Side-chain swaps in an antibody Fv against a NimC/NimA family protein

The target is a NimC/NimA family protein from Bacillota, and the sequence used here may be a single domain of it. The binding site centres on its N-terminal helix and the loop that follows, and extends onto nearby strands, loops and an acidic helical stretch.

Target sequence: MNKIVEALKKAGTFFIATEDGDQPRVRPFGAVLEYDGKPYLCTGNAKPCFAQMKANPKVEISATYPDHSWLRLTAKVEPIDSDDIRAAMLEEYPELKGMYHVGDGIFEVLEIKEASGGIYSFGAEPVIL

Starting antibody Fv: VH: EVQLVQSGAEVKKPGESLKISCKGSGYDFTKYSIGWVRQMPGKGLEWMGDIFPAASLTYYSEKFKVQVTISADKSISTAYLQWSSLKASDTAMYYCARVKESRSFFIDYWGQGTLVTVSS VL: DIVMTQTPLSLSVTPGQPASISCRSSQSLLTFNGSNNLHWYLQKPGQSPQLLIYEASNRFEGVPDRFSGSGSGTDFTLKISRVEAEDVGVYYCMQSLGLSDTFGQGTKVEIK

Computed backbone of the complex, before any changes:
Amino acid sequence: MNKIVEALKKAGTFFIATEDGDQPRVRPFGAVLEYDGKPYLCTGNAKPCFAQMKANPKVEISATYPDHSWLRLTAKVEPIDSDDIRAAMLEEYPELKGMYHVGDGIFEVLEIKEASGGIYSFGAEPVIL
Amino acid sequence: EVQLVQSGAEVKKPGESLKISCKGSGYDFTKYSIGWVRQMPGKGLEWMGDIFPAASLTYYSEKFKVQVTISADKSISTAYLQWSSLKASDTAMYYCARVKESRSFFIDYWGQGTLVTVSS
Amino acid sequence: DIVMTQTPLSLSVTPGQPASISCRSSQSLLTFNGSNNLHWYLQKPGQSPQLLIYEASNRFEGVPDRFSGSGSGTDFTLKISRVEAEDVGVYYCMQSLGLSDTFGQGTKVEIK
């Protein structure tokens, strides 16, 4: 079990910031998969965030928890061409099958790499991940 | 078959320390978190915290985080719940529970419970 | 913490009749990942709790199909289509969103 995947799933909704030239962009994500011990995201390759991630793989990830603590992670993302991982993602999140299927040329999975950060709160020590 | 076997009942006095155990078998202990749930006599269930043994990563209920320590020894597939100084109000049934990861987290198997009685 | 409120707290049912238990959360348990972070447990007299329904509507293996879960967001329902003597006990909902889990107060189901 991967601790980055656990922290993201415990948040349920998390936000990924990307660079669009000199303009920061941010949007929600909800899907994260552990496959062979590694964390994966997914998106469609026609979405602006995919182009932004390809141009600059450096991202920030943030989320809040109900106790008002927050997650912050610095990471890189890398598209991985694997139909096994695509299939595993669709199995874990079946509602995505309404938009994507393995082999559609659209559905992308991306490994979260070199993640660092933690869970922070006011008045308590951070949980470093 | 998945089993969570807890240590036996304890009768203690206020101020004493205690460490109770939960041994998992029939599955890969390192792939699941172990949670602890308190049930005071005649009361409902209260989540105390959980541990992910592979990373020694713990999450505590705010109510319990200064009262107990949750730990694990993955080499013997065992999780622990521990008090440094028991109070009469700690008298309760304590369950360990296996936490399954899906797209969310839920308890799929429970231990048999450890009754802790603290009286002067 | 997210507060979980169950109604009723006690329910007395004639055998063979339906039963319904409500669970409300202080904030939505439906997240962007499409999951409702709400689960149902039964604690029979003298026993440990056992999982009935996970993620609002999925029956756990071995759970009879007379049990069903429904709802989304903040309002959830557990239904027993035909209560049997073996269904006696205390039913709890539990939320698993975030870093802390929370149980409802419990609903005691008895046969009358």
């Amino acid at each position: 079990m991967n601790k980055i995947v656990e922290a993201l799933k415990k948040a349920g909704t998390f936000f990924i910031a990307t660079e669009d030239g000199d303009q920061p962009r941010v949007r929600p994500f909800g899907a994260v998969l552990e496959y062979d011990g590694k964390p994966y995201l997914c998106t469609g390759n026609a979405k602006p965030c995919f182009a932004q991630m390809k141009a600059n793989p450096k991202v920030e990830i943030s989320a809040t928890y109900p106790d008002h603590s927050w997650l912050r992670l610095t990471a890189k993302v890398e598209p991985i061409d694997s139909d096994d991982i695509r299939a595993a993602m669709l199995e874990e999140y079946p509602e995505l099958k309404g938009m994507y299927h393995v082999g559609d040329g659209i559905f992308e999975v991306l490994e979260i790499k070199e993640a660092s950060g933690g869970i922070y709160s006011f008045g308590a020590e951070p949980v470093i991940l | 078959e998945v089993q969570l076997v807890q240590s036996g009942a304890e009768v203690k006095k206020p101020g004493e320390s205690l460490k109770i155990s939960c041994k998992g078998s029939g599955y890969d202990f390192t792939k699941y978190s172990i949670g602890w749930v308190r049930q005071m006599p005649g009361k409902g269930l209260e989540w105390m915290g959980d541990i992910f043994p592979a990373a020694s990563l713990t999450y505590y209920s705010e109510k319990f985080k200064v009262q107990v320590t949750i730990s694990a020894d993955k080499s013997i597939s065992t999780a622990y719940l521990q008090w440094s100084s028991l109070k009469a109000s700690d008298t309760a049934m304590y369950y360990c529970a296996r936490v399954k990861e899906s797209r969310s987290f839920f308890i799929d198997y429970w231990g048999q419970g450890t009754l802790v009685t603290v009286s002067s | 913490d997210i507060v979980m409120t169950q109604t009723p707290l006690s329910l007395s049912v004639t055998p063979g009749q339906p039963a319904s238990i409500s669970c409300r959360s202080s904030q939505s348990l439906l997240t962007f990942n499409g999951s409702n972070n709400l689960h149902w447990y039964l604690q029979k007299p003298g026993q440990s709790p056992q999982l009935l329904i996970y993620e609002a509507s999925n029956r756990f293996e071995g759970v009879p199909d007379r049990f069903s879960g429904s709802g989304s967001g903040t309002d959830f329902t557990l239904k027993i289509s035909r209560v049997e003597a073996e269904d006696v006990g205390v039913y709890y909902c539990m939320q698993s969103l975030g870093l802390s889990d929370t149980f409802g107060q419990g609903t005691k189901v008895e046969i009358k």

Residues are numbered sequentially along each chain, without a standard antibody scheme. All structures and outcomes here are computed predictions, and none has been measured in the laboratory.

The target's N-terminal segment presents Met1, Lys3, Glu6, Lys9 and Lys10, followed by Gly12 and Thr13. Its acidic stretch carries Glu92, Tyr93 and Glu95. Each candidate is built on and compared with the template, meaning the best design so far. The starting Fv is the first template.

True or false: heavy-chain Y32E with light-chain T31Y makes the Fv a weaker binder? True, it is predicted to become far weaker. In the template, heavy-chain Tyr32 only grazes target Met1, while light-chain Thr31 rests against target Gly12. The candidate cannot be placed reliably on the target, so its contacts are unknown. Glycine allows a close approach to the backbone, and a tyrosine ring may not fit there, but either swap could be responsible. Neither is kept.

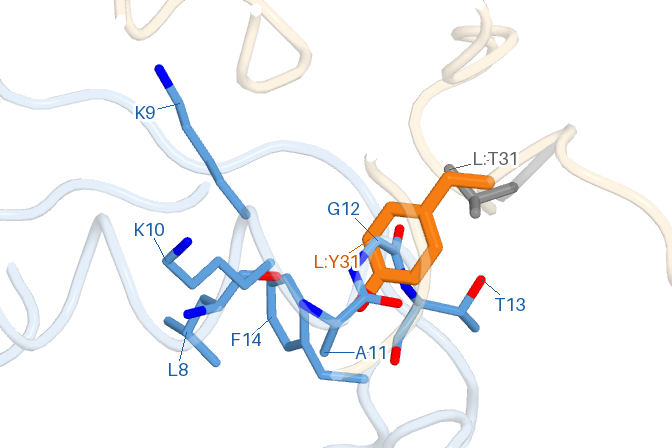
Light-chain T31Y is overlaid on the template's pose near target Lys10, Ala11, Gly12 and Thr13, with the old side chain gray, the new one orange and target residues blue. The close-ups each come from a single predicted structure, whose polar contacts are dashed; the text counts only contacts that most of the models share.

Does the candidate with light-chain T31Q and L97Y bind the target better? No, its modelled binding is greatly reduced. Light-chain Thr31 and Leu97 lie against target Gly12 and Pro66, respectively, and both give way to larger residues. Crowding is a plausible cause, although no dependable structure emerges to show it. The template stays.

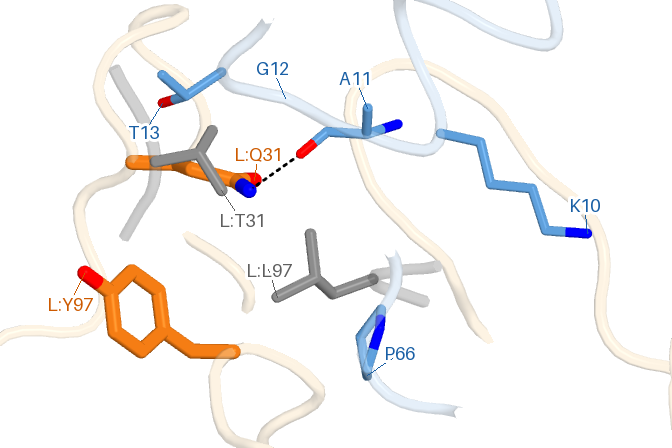
Light-chain T31Q and L97Y are shown with target Lys10, Gly12, Thr13 and Pro66.

Would heavy-chain A55S with light-chain S35Y bind more weakly than the template, or more strongly? More strongly, according to the prediction. Neither original residue has a steady contact with the target. Now heavy-chain Ser55, in CDR-H2, meets target Lys3, and light-chain Tyr35, in CDR-L1, reaches target Tyr93. Light-chain Asn33 also gains contact with target Glu95. A small polar group suits a lysine's surroundings, and an aromatic ring can span a gap that serine cannot, so either swap may contribute. Both enter the template.

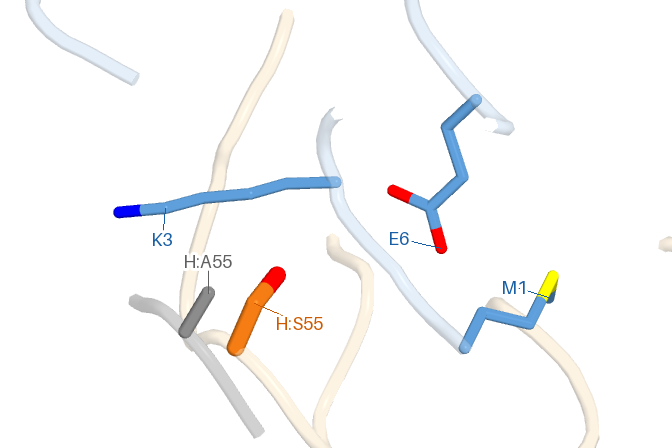
Heavy-chain A55S is shown with target Met1, Lys3 and Glu6.

If heavy-chain S102R goes into the Fv, is the complex more or less stable? It is computed to be about equally stable. Serine and arginine at this CDR-H3 position make the same backbone hydrogen bond to target Lys9, and the new positive charge finds no steady partner. Light-chain Asn33 trades its contact with target Glu95 for one with Tyr93. The swap is not adopted.

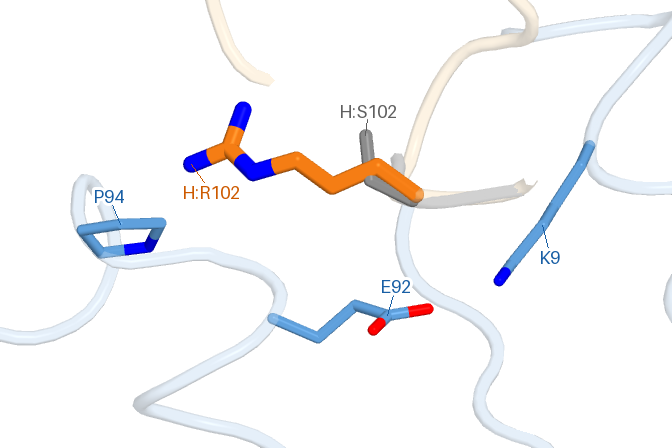
Heavy-chain S102R is shown with target Lys9, Glu92 and Pro94.

Do heavy-chain F105I and light-chain T31D help or harm binding? They are predicted to harm it severely. In the template, heavy-chain Phe105 lies across target Lys9 and Lys10, and light-chain Thr31 touches target Gly12. The candidate has no trustworthy bound arrangement. Isoleucine lacks a flat face to cover the lysines' hydrocarbon stems, and aspartate may bring a charge too near the target backbone, but the effects cannot be separated. Both swaps are dropped.

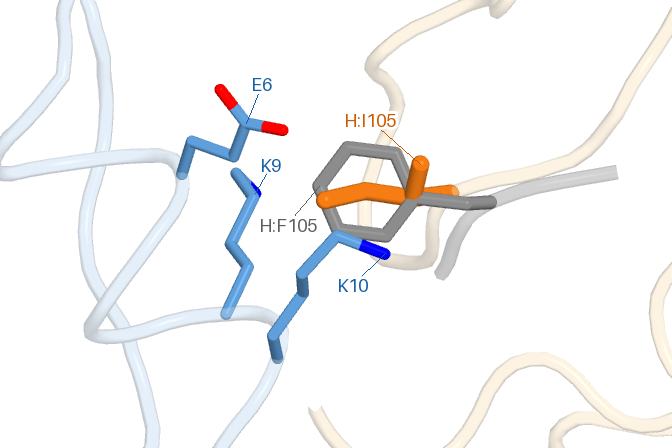
Heavy-chain F105I is shown with target Glu6, Lys9 and Lys10.

Would you expect heavy-chain F105W to loosen the Fv's hold on the target? Yes, the modelled hold loosens sharply. Phenylalanine contacts both Lys9 and Lys10 of the target, whereas tryptophan keeps only Lys10. Heavy-chain Glu101 also loses its salt bridge to target Lys9, and a new contact between heavy-chain Leu57 and target Leu129 does not compensate. The larger ring probably disturbs how CDR-H3 sits on the helix. Phenylalanine stays.

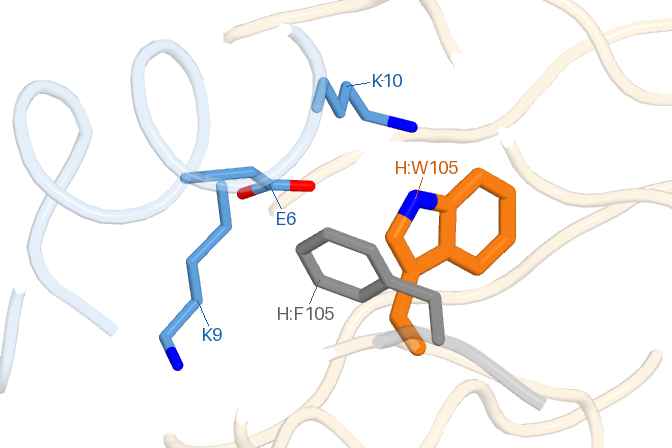
Heavy-chain F105W is shown beside target Glu6, Lys9 and Lys10.

True or false: heavy-chain F52N weakens binding? False, the Fv is predicted to become a stronger binder. In the current template, this CDR-H2 phenylalanine leans on target Glu6 and Lys10. Asparagine touches target Met1 and Glu6, forming hydrogen bonds to the backbone of the first and the side chain of the second. Heavy-chain Phe105 also gains contact with target Met1. An amide can satisfy polar groups that a phenyl ring merely covers, which likely explains the gain. The template takes on F52N.

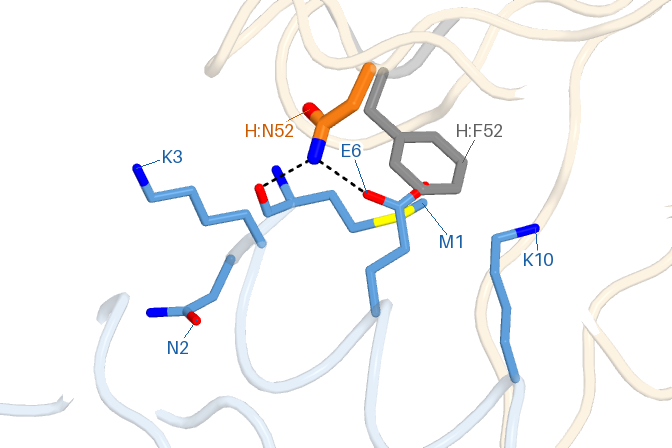
Heavy-chain F52N is shown with target Met1, Asn2, Lys3, Glu6 and Lys10.

Does heavy-chain Y59P with light-chain G98D enhance binding? No, computed binding falls steeply. In the template, heavy-chain Tyr59 touches target Glu6, Lys10 and Ile119, and light-chain Gly98 forms a backbone-to-backbone hydrogen bond with target Lys10. The candidate's placement is too uncertain to read. Proline removes the aromatic surface and restricts the backbone, while aspartate adds bulk and charge where the chains come close. Either could be damaging, and the template is unchanged.

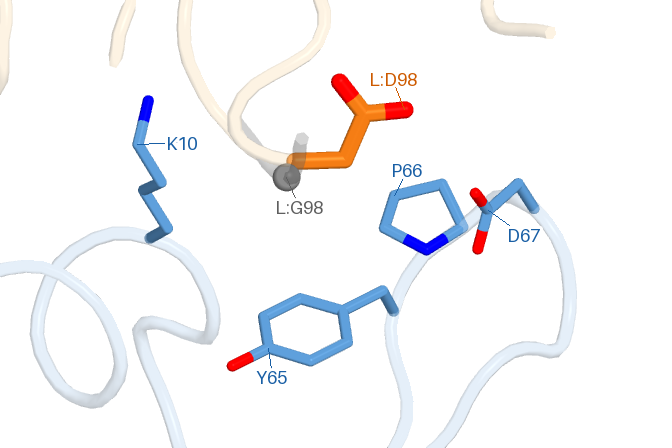
Light-chain G98D is overlaid on the template's pose near target Lys10, Tyr65, Pro66 and Asp67.

Would heavy-chain S102R give weaker or stronger binding now that the template carries heavy-chain Asn52? Probably neither, as the predictions are roughly equal. Arginine again keeps serine's backbone hydrogen bond to target Lys9 without adding a salt bridge, and light-chain Asn33 again shifts from target Glu95 to Tyr93. A bond made through the backbone can survive a change of side chain, which may explain the tolerance. The template keeps serine.

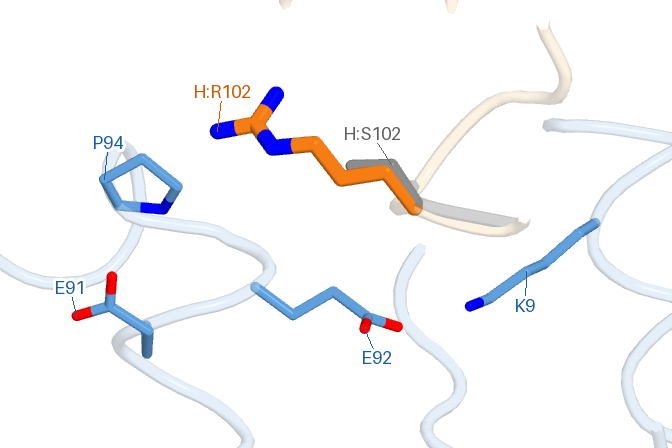
Heavy-chain S102R is shown with target Lys9, Glu91, Glu92 and Pro94.

If heavy-chain S102R goes in together with light-chain N37Y, is the complex more or less stable? More stable, in the model. Light-chain Asn37 has no lasting target contact, but tyrosine reaches target Lys9 and hydrogen-bonds to its backbone. Heavy-chain Arg102 retains the backbone bond to that lysine and now forms a salt bridge with target Glu92. Nearby, heavy-chain Arg103 exchanges its salt bridge to target Glu95 for a hydrogen bond to the Glu92 backbone. Light-chain Thr31 gains a hydrogen bond to the backbone of target Gly12, while light-chain Asn33 loses touch with target Glu95.

Because S102R alone makes little difference on this same template, the gain appears to require the tyrosine, either by itself or in cooperation with the arginine. Both swaps are carried forward.

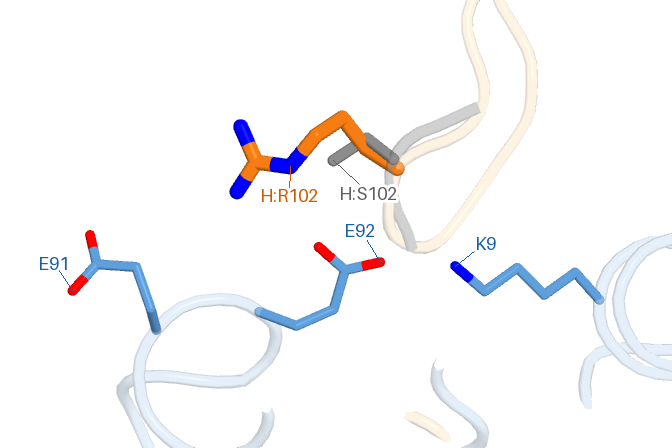
Heavy-chain S102R is shown beside target Lys9, Glu91 and Glu92.

Put plainly, do heavy-chain S33A and F105R help or harm? They harm predicted binding. Heavy-chain residue 33 only brushes target Met1 and Glu6, whether it is serine or alanine. Heavy-chain Phe105 covers target Met1, Glu6, Lys9 and Lys10, but arginine keeps only the lysines and puts its positive charge near Lys10. Heavy-chain Glu101 loses its salt bridge to target Lys9 and approaches the like-charged Glu6, although heavy-chain Asp50 gains a salt bridge to target Lys10. These changes point toward the arginine without isolating it. Neither swap is kept.

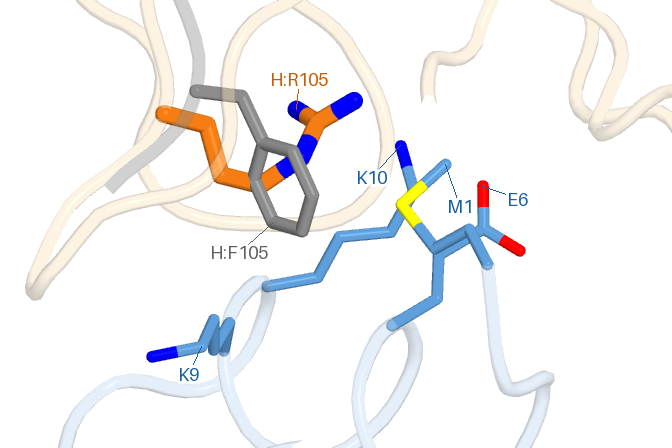
Heavy-chain F105R is shown with target Met1, Glu6, Lys9 and Lys10.

Would you expect heavy-chain R102Y with light-chain L99G to loosen the hold? Yes, it is predicted to loosen. Heavy-chain Tyr102 keeps the backbone bond to target Lys9 and touches target Glu92, but cannot replace arginine's salt bridge. Light-chain Leu99, in CDR-L3, nestles among target Lys10, Tyr65 and Ile119, whereas glycine scarcely reaches Lys10. Losing the charge pair, the hydrophobic packing or both could account for the decline. The template stands.

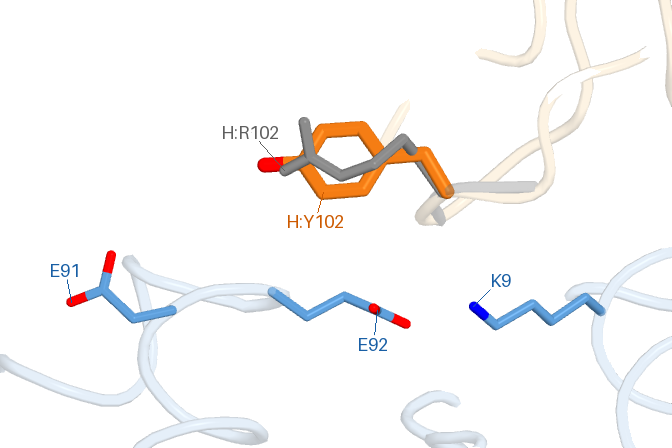
Heavy-chain R102Y is shown with target Lys9, Glu91 and Glu92.

True or false: heavy-chain N52W with light-chain G98Y makes a weaker binder? True, and the computed loss is large. The template's heavy-chain Asn52 hydrogen-bonds to target Met1 and Glu6, and its light-chain Gly98 bonds to the backbone of target Lys10. Large rings could disrupt either close approach, but the candidate settles into no reliable binding mode that would show which. Both swaps are set aside.

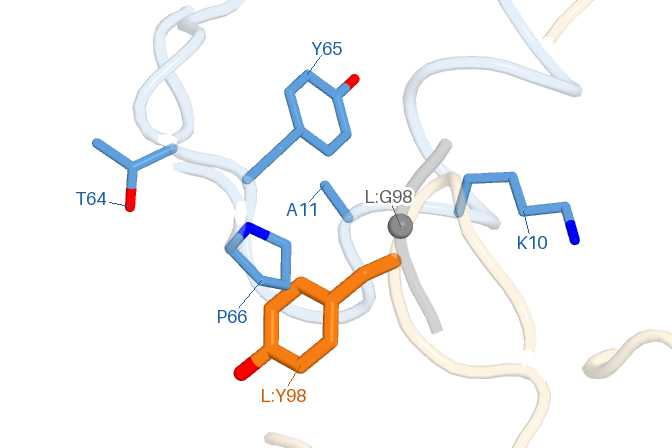
Light-chain G98Y is shown with target Lys10, Ala11, Thr64, Tyr65 and Pro66.

Does light-chain N33Y enhance binding? No, it reduces modelled binding. Asparagine touches target Gly30 and shares a backbone-to-backbone hydrogen bond with target Gly12. Tyrosine spreads over target Gly30, Ala31 and Leu96, but that bond disappears, as does the one from light-chain Thr31 to target Gly12. Heavy-chain Arg102 and Arg103 also lose their polar links to target Glu92. Gains elsewhere, including a salt bridge from heavy-chain Arg103 to target Glu95, apparently fall short of repaying these losses. Asparagine stays.

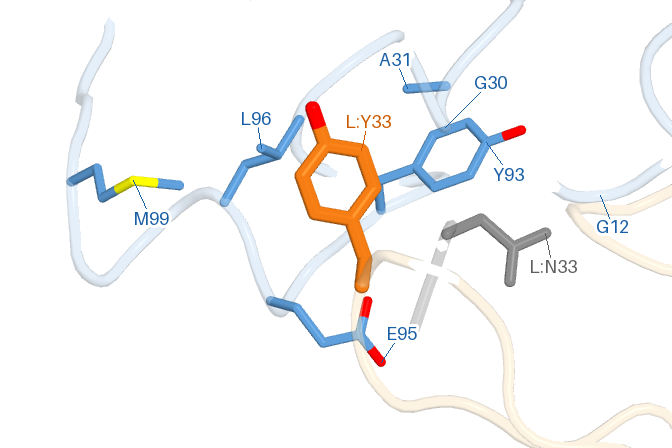
Light-chain N33Y is shown with target Gly12, Gly30, Ala31, Tyr93, Glu95 and Leu96.

Would heavy-chain F105Y bind more weakly than the template, or more strongly? More weakly, the prediction suggests. Tyrosine retains phenylalanine's contacts with target Met1, Glu6, Lys9 and Lys10, and adds a hydrogen bond to the Glu6 backbone. Heavy-chain Tyr59 gains contact with target Glu6, while heavy-chain Leu57 and Glu101 lose target Lys3 and Met1, respectively. The contacts do not clearly explain the result, though accommodating the hydroxyl may shift the fit. The swap is not kept.

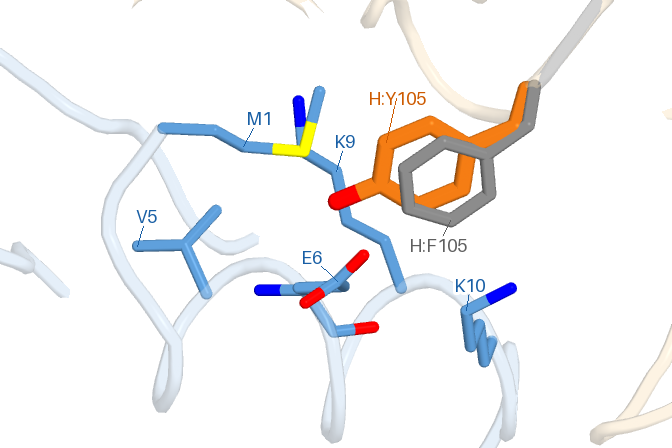
Heavy-chain F105Y is shown with target Met1, Val5, Glu6, Lys9 and Lys10.

The best design in the series carries heavy-chain F52N, A55S and S102R with light-chain S35Y and N37Y. It is predicted to bind far better than the starting Fv, and its interface is modelled with confidence.

Final sequences: VH: EVQLVQSGAEVKKPGESLKISCKGSGYDFTKYSIGWVRQMPGKGLEWMGDINPASSLTYYSEKFKVQVTISADKSISTAYLQWSSLKASDTAMYYCARVKERRSFFIDYWGQGTLVTVSS VL: DIVMTQTPLSLSVTPGQPASISCRSSQSLLTFNGYNYLHWYLQKPGQSPQLLIYEASNRFEGVPDRFSGSGSGTDFTLKISRVEAEDVGVYYCMQSLGLSDTFGQGTKVEIK

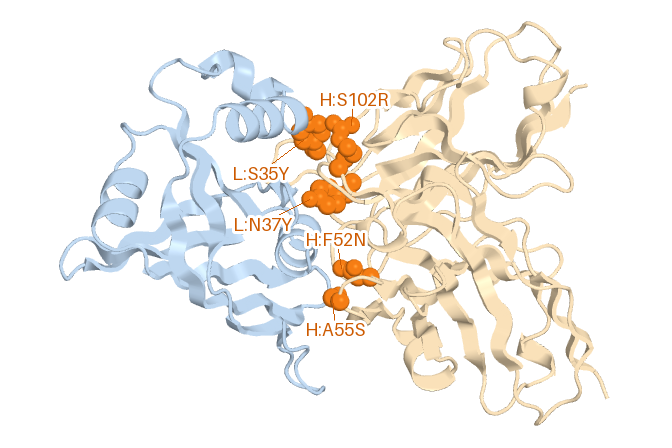
The whole final complex is shown with the target pale blue, the Fv pale orange and the side chains that differ from the start as orange spheres.

The predictions favor a binder that surrounds target Lys9 and Lys10 with aromatic and hydrophobic side chains while hydrogen-bonding to their backbone. Heavy-chain Phe105 is central and outperforms both tryptophan and tyrosine. Heavy-chain Tyr59 and light-chain Tyr37 and Leu99 extend the packing, heavy-chain Glu101 supplies a countercharge, and light-chain Gly98 brings the backbones together.

Around this core, they favor polar partners. Heavy-chain Asn52 suits target Met1 and Glu6, and heavy-chain Arg102 and Arg103 engage target Glu92. Heavy-chain Ser55 meets target Lys3, and light-chain Tyr35 ends up hydrogen-bonded to target Glu95, though their separate contributions are unknown. Light-chain Thr31, Phe32 and Asn33 hold the target's Gly12 and Thr13 loop through hydrogen bonds involving the backbone.

The predictions argue against replacing heavy-chain Phe105 or trading those loop hydrogen bonds for extra bulk. They also suggest caution at light-chain Thr31, Gly98 and Leu99, where the evidence comes only from paired swaps. Added aromatic rings fare best where they reach the target from positions that previously had no steady contact.